# Tuning an antibody Fv against a Zgc:123215-related protein

The target was a Zgc:123215-related protein from Sarcocystidae, or possibly one domain of it: MAKDAAAGDEKKRRNGRKKKDPNAPRRALSAFMFFAKEKRTEIVAAHPELKSQMTKVGKMVGEAWGKLTPEERKPFEEKAAQDKARYLTEKQEFEQKH

The starting binder was an antibody Fv, with heavy-chain and light-chain variable domains: VH: EVQLQQSGAELVKPGASVKLSCTSSGFTFDDQLLQWVKQRPEEGLEWIGRIDDWDGDTKYDPKFQGKATITVDTSSNTAYLQLNSLTSEDTALYYCTRGLWFKGVLFDYWGQGTLVTVSA VL: DIQMTQSPASLSASVGETVTITCRASGNIDGFLSWFQQKQGKSPQLLVYSASTLADGVPSRFSGSGSGTQYSLKINSLQPEDFGTYYCQHLGDEPWTFGGGTKLEIK

The site was largely helical. Target F32, M33, A36, M54, V57 and V61 offered a nonpolar surface, bordered by the positive charges of K37, R40, K51, K56 and K59 and by the polar S52, Q53 and T55. Residues are numbered sequentially along each chain, not by an antibody scheme.

All structures and binding effects here are model predictions, and experiments might show something different. Each design was built from and compared with the best one so far, called the reference.

## Heavy-chain D30→N/W54→F and light-chain E94→F

Heavy-chain D30 formed a salt bridge with target K37, and W54 lay against target K37 and R40. Light-chain E94 touched target S52. The mutations likely made a looser binder than the reference.

The complex could not be modelled reliably. Removing acids that faced a basic target may have hurt, but the smaller ring could also be responsible.

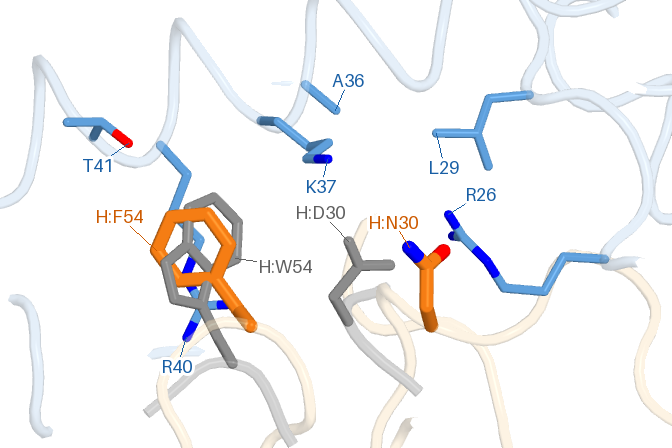
Heavy-chain W54→F/D30→N near target K37 and R40, with old side chains in gray, new ones in orange and target residues in blue. The close-ups each come from a single predicted structure, whose polar contacts are dashed; only those that persist from model to model count as bonds in the text.

## Heavy-chain R50→N/D57→A and light-chain G92→A

Heavy-chain R50 hydrogen-bonded to the backbone of target K51, and D57 rested against that lysine. Light-chain G92 grazed target S52. The variant's predicted interaction kept about the strength of the reference.

The binder shifted, N50 and A57 found no lasting partners, and A92 brushed target T55. Removing an arginine beside a lysine may have relieved enough repulsion to offset the lost contacts.

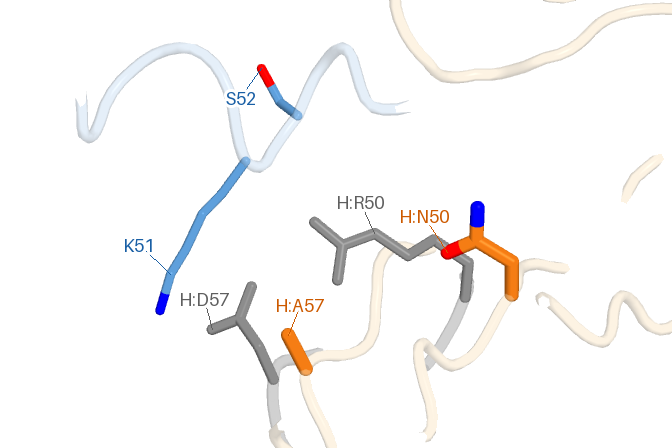
Heavy-chain R50→N/D57→A beside target K51 and S52.

## Heavy-chain D30→F and light-chain F32→P

These mutations replaced heavy-chain D30, the partner of target K37, and light-chain F32, whose ring covered target T55, K56 and K59. In summary, predicted binding went down.

No dependable binding arrangement emerged. Phenylalanine cannot form a salt bridge, and proline offers little surface while constraining the backbone, so either could explain the loss.

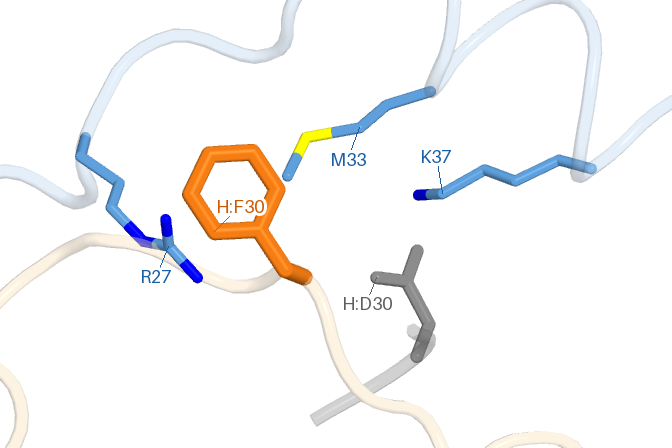
Heavy-chain D30→F, laid onto the earlier design's pose, with target R27, M33 and K37.

## Heavy-chain F27→L/T28→S

In CDR-H1, F27 leaned on target R27, while T28 only just reached it. Basically, the pair left predicted binding about where it was.

The binder moved, and neither smaller side chain held a contact. This edge of the interface probably contributed little.

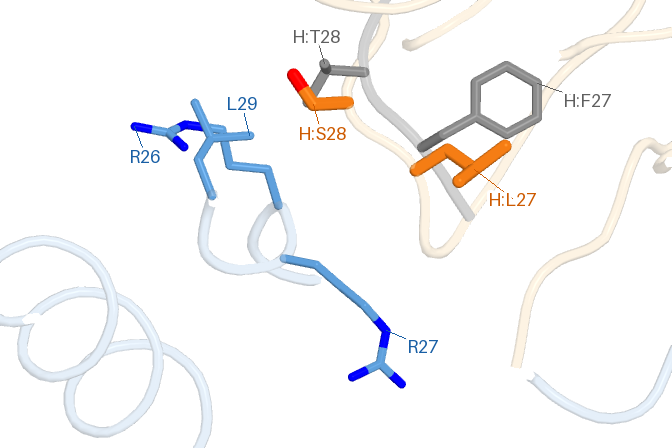
Heavy-chain F27→L/T28→S with target R26, R27 and L29.

## Heavy-chain T28→V/R50→F and light-chain L91→Y

Heavy-chain T28 skimmed target R27, and R50 bonded to the backbone of target K51. Light-chain L91 made a backbone hydrogen bond to target T55. With the reference as the baseline, the mutations lowered predicted affinity.

The binder's placement became uncertain. Substitutions at heavy-chain 28 and 50 had been tolerated before, so crowding by the new aromatic rings is a plausible, unproven cause.

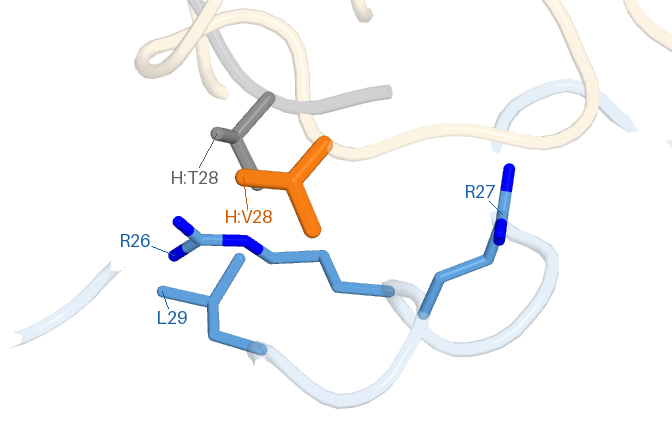
Heavy-chain T28→V with target R26, R27 and L29.

## Light-chain F32→V/L91→V

Both original residues met target T55, and light-chain F32 also reached target K56 and K59. The variant's modelled grip on the target loosened.

There was no trustworthy pose to inspect. Short, branched valines may have left the surface around target T55 poorly covered.

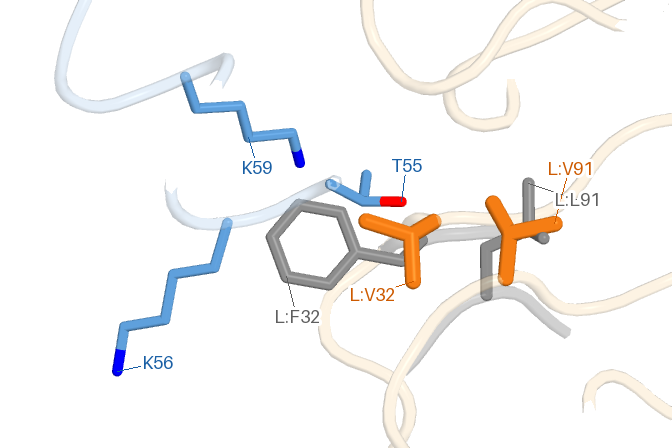
Light-chain F32→V/L91→V facing target T55, K56 and K59.

## Heavy-chain T28→I/D30→E/F102→L

T28 sat at the fringe by target R27, D30 paired with target K37, and F102 in CDR-H3 nestled against target F32, M33 and A36. The mutations likely made the binder neither tighter nor looser than the reference.

Despite a shift in pose, E30 kept the salt bridge and L102 covered the same patch, while I28 had no stable contact. Preserving the charge and the nonpolar packing was apparently enough.

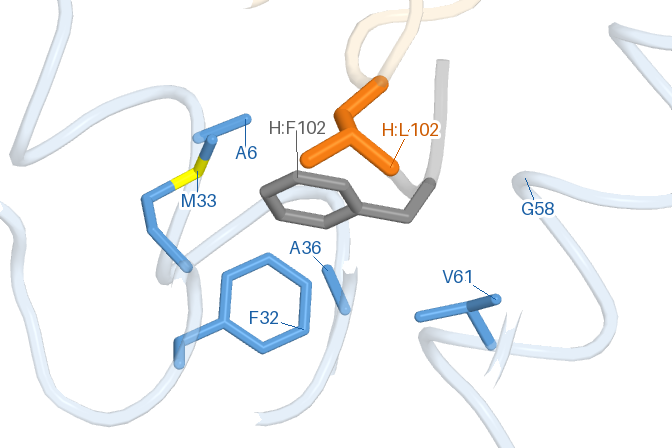
Heavy-chain F102→L against target F32, M33 and A36.

## Heavy-chain F102→M and light-chain F32→I

Heavy-chain F102 occupied the patch at target F32, M33 and A36, and light-chain F32 lay across target T55, K56 and K59. The predicted interaction lost strength against the reference.

The modelled complex was too uncertain to read. Every design that replaced light-chain F32 had fared worse, suggesting that its flat ring mattered, although it was never mutated alone.

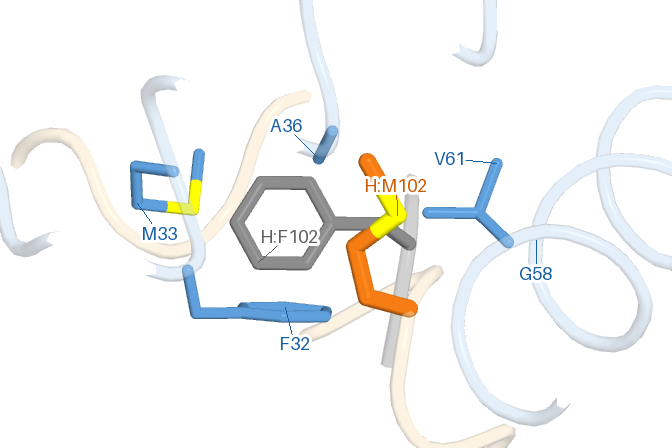
Heavy-chain F102→M among target F32, M33, A36 and V61.

## Heavy-chain F102→I and light-chain L91→D/W96→Q

Heavy-chain F102 contacted target F32, M33 and A36. In CDR-L3, L91 made its backbone bond to target T55, which W96 only brushed. In short, predicted binding went up, and this design became the reference.

The binder repositioned. Heavy-chain I102 touched only target F32, and light-chain Q96 had no regular partner. Light-chain D91 kept the backbone bond and also pressed against target T55, where heavy-chain L106 took over from V105. Light-chain F32 lost target K59.

An added acid may suit this lysine-rich region, and removing the tryptophan may have let the binder settle differently. No single mutation can take the credit.

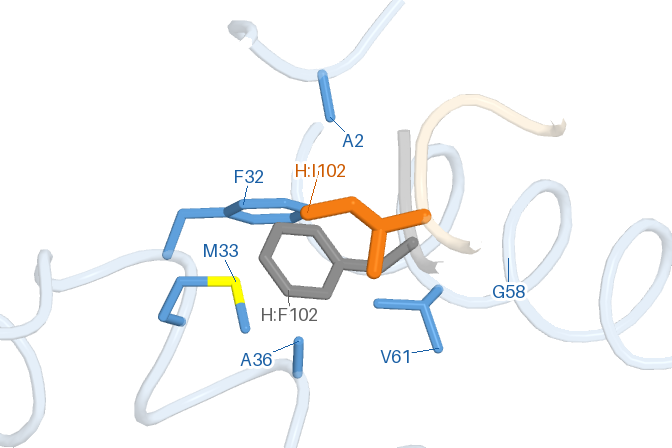
Heavy-chain F102→I with target F32, M33 and A36.

## Heavy-chain W101→S and light-chain E94→S

Heavy-chain W101 spanned target R40, M54, V57, G58 and V61. Light-chain E94 sat against target S52, joined by a hydrogen bond between their backbones. Basically, the serines pushed predicted binding downward.

In the shifted pose, heavy-chain S101 merely skimmed target R40, M54 and G58. Light-chain S94 kept its contacts and added a hydrogen bond to target S52. The missing tryptophan was therefore the likelier cause, since serine cannot fill so broad a hydrophobic space.

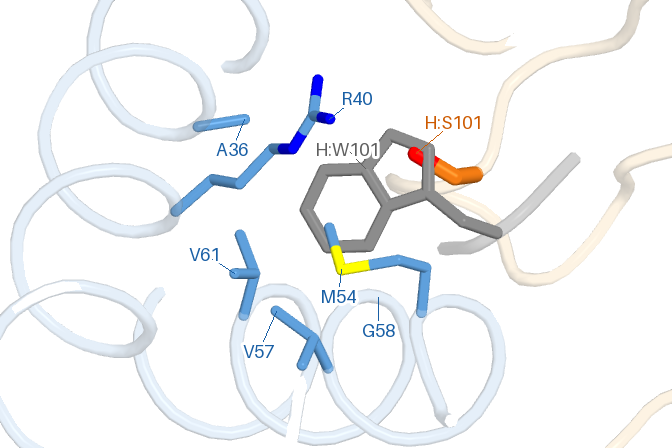
Heavy-chain W101→S amid target R40, M54, V57, G58 and V61.

## Heavy-chain G104→L and light-chain Q96→Y

Heavy-chain G104 made only glancing contact with target T55, and light-chain Q96 held none. Measured against the reference, predicted affinity rose, and both mutations were carried forward.

The pose adjusted, with L104 lying along target T55, G58 and K59, and heavy-chain W101 now reaching target A36. Y96 just brushed target S52. A glycine in a target helix leaves an open surface, and the leucine probably helped by covering it, though the tyrosine may have contributed.

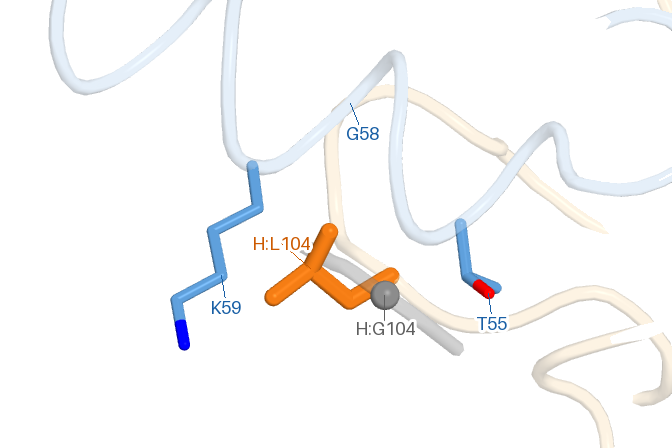
Heavy-chain G104→L alongside target T55, G58 and K59.

## Heavy-chain Y109→F and light-chain D56→E

Heavy-chain Y109 had no consistent target contact, and light-chain D56 grazed target R14. The variant's computed grip neither tightened nor loosened appreciably, so the reference stayed.

F109 remained unengaged, while E56 touched target M1 at the very start of the chain. Such conservative changes away from the main site probably had little to offer.

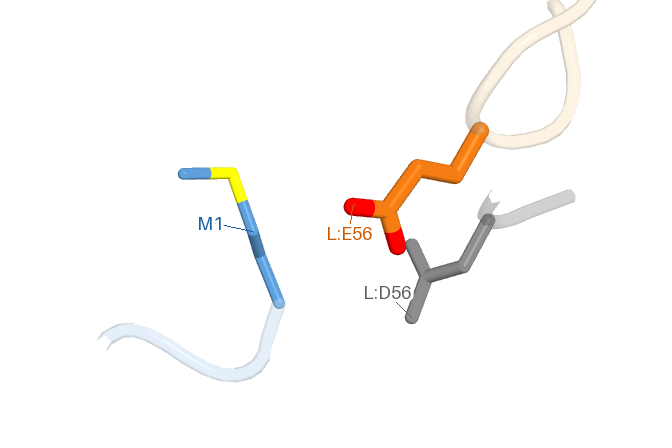
Light-chain D56→E next to target M1.

## Heavy-chain L106→Y and light-chain D91→M

Both original residues rested on target T55, with light-chain D91 also making the backbone hydrogen bond. The mutations likely made a far looser binder than the reference.

Y106 and M91 kept those contacts, but the binder moved. Heavy-chain L33 lost target M54, and W101 lost target A36. Light-chain D93 switched its hydrogen bond from target Q53 to S52, and light-chain F32 regained target K59. Extra bulk or the lost charge may have spoiled the fit, though the contacts do not explain so large a drop.

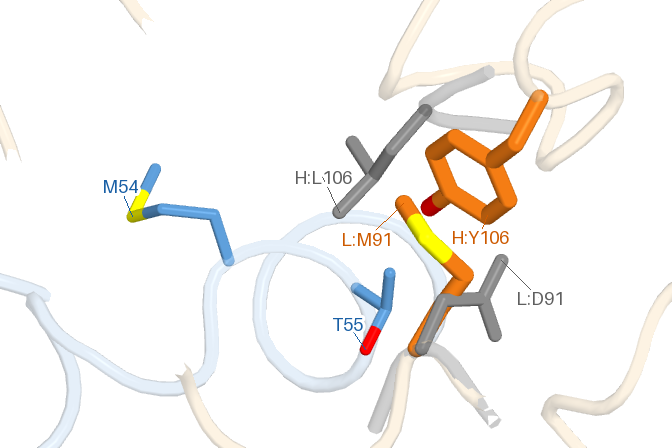
Light-chain D91→M and heavy-chain L106→Y around target M54 and T55.

## Heavy-chain D55→G/Y109→D and light-chain G92→P

Heavy-chain D55 formed a salt bridge with target K51, while Y109 stood clear of the target. Light-chain G92 lightly touched target S52, Q53 and T55. The variant's predicted interaction was weaker than that of the reference.

G55 and D109 held no contacts, and P92 remained a light touch. As the pose changed, heavy-chain D53 replaced D52 as the partner of target R40. Heavy-chain W54 and I102 gained packing, while T28 and F29 lost theirs. The broken bridge to target K51 is a reasonable suspect, as is the rigid proline.

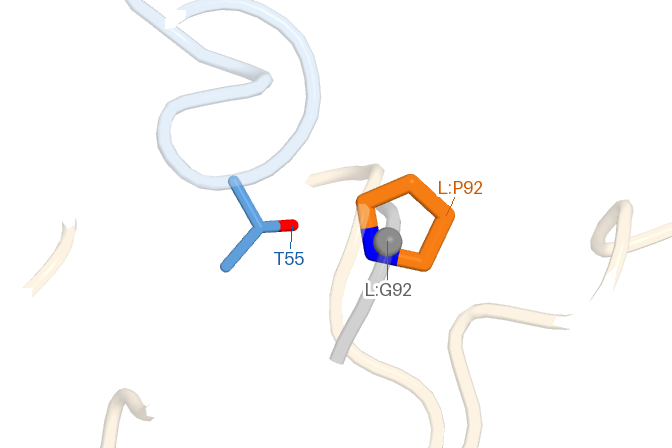
Light-chain G92→P near target T55.

## Heavy-chain T28→I/D55→S

In this reference, T28 lay against target R27 and D55 paired with target K51. The overall direction of predicted binding was downward.

I28 only grazed target R26, and S55 had no partner. The binder shifted, and heavy-chain D52 and D57 also let go of target K51, a loss that new contacts elsewhere apparently did not offset. T28→I had appeared in a neutral design, while both designs lacking D55 declined, which points toward the acid.

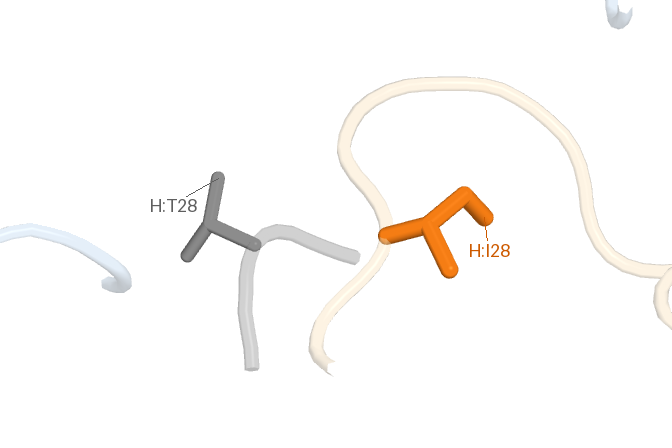
Heavy-chain T28→I, with the old binder laid onto the new pose and no target residue close enough to draw.

## Heavy-chain F29→Y/D31→L

F29 rested on target M33, and D31 formed a salt bridge with target R40. Basically, the pair pushed predicted binding upward, making this design the reference.

L31 took over the contact with target M33, while Y29 just reached target R26. Heavy-chain D30 added packing against target K37, and T28 lost target R27. Leucine suits a methionine surface, and the salt bridge may have been expendable because heavy-chain D52 still paired with target R40.

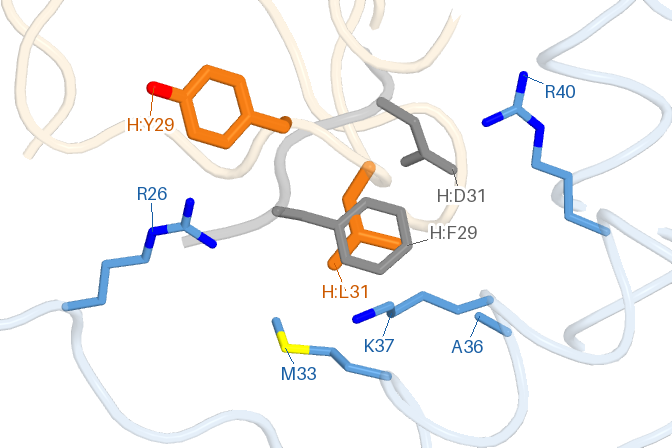
Heavy-chain D31→L/F29→Y near target R26, M33, K37 and R40.

## The best design

That last design was the best overall, with far better predicted binding than the start and an interface modelled with moderate confidence. It carried heavy-chain F29→Y/D31→L/F102→I/G104→L and light-chain L91→D/W96→Y.

Its sequence was: VH: EVQLQQSGAELVKPGASVKLSCTSSGFTYDLQLLQWVKQRPEEGLEWIGRIDDWDGDTKYDPKFQGKATITVDTSSNTAYLQLNSLTSEDTALYYCTRGLWIKLVLFDYWGQGTLVTVSA VL: DIQMTQSPASLSASVGETVTITCRASGNIDGFLSWFQQKQGKSPQLLVYSASTLADGVPSRFSGSGSGTQYSLKINSLQPEDFGTYYCQHDGDEPYTFGGGTKLEIK

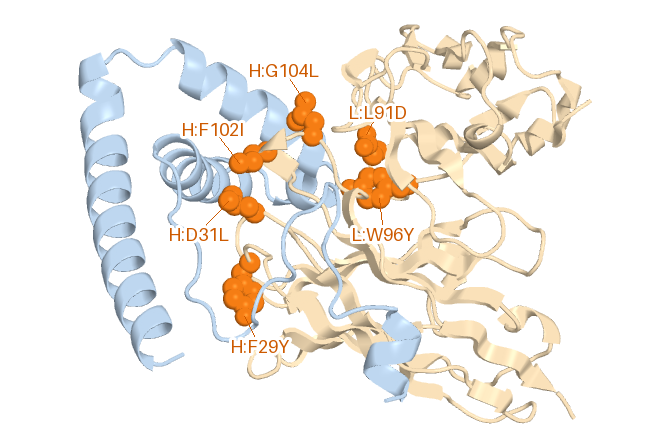
The whole final complex, with the target in pale blue, the binder in pale orange and side chains that differ from the start as orange spheres.

## What this target wants

The predictions favor a hydrophobic center built around heavy-chain W101, spread over target A36, R40, M54, V57 and G58. Medium-sized aliphatic side chains complete it on the heavy chain: I102 on target F32, L31 on M33, L33 on M54, L104 on G58 and K59, and L106 on T55.

Around that center, they favor acids facing the target's positive charges. Heavy-chain position 30 takes aspartate or glutamate for target K37, while heavy-chain D52 serves target R40 and joins D55 and D57 at target K51. On the light chain, they favor the F32 ring over target T55 and K56, with D91, D93 and E94 along target S52 to K56.

The changes to avoid, judging from these combined mutations, are shrinking heavy-chain W101, replacing light-chain F32, neutralizing heavy-chain D30 or D55, and adding bulk around target T55 at heavy-chain 106 and light-chain 91.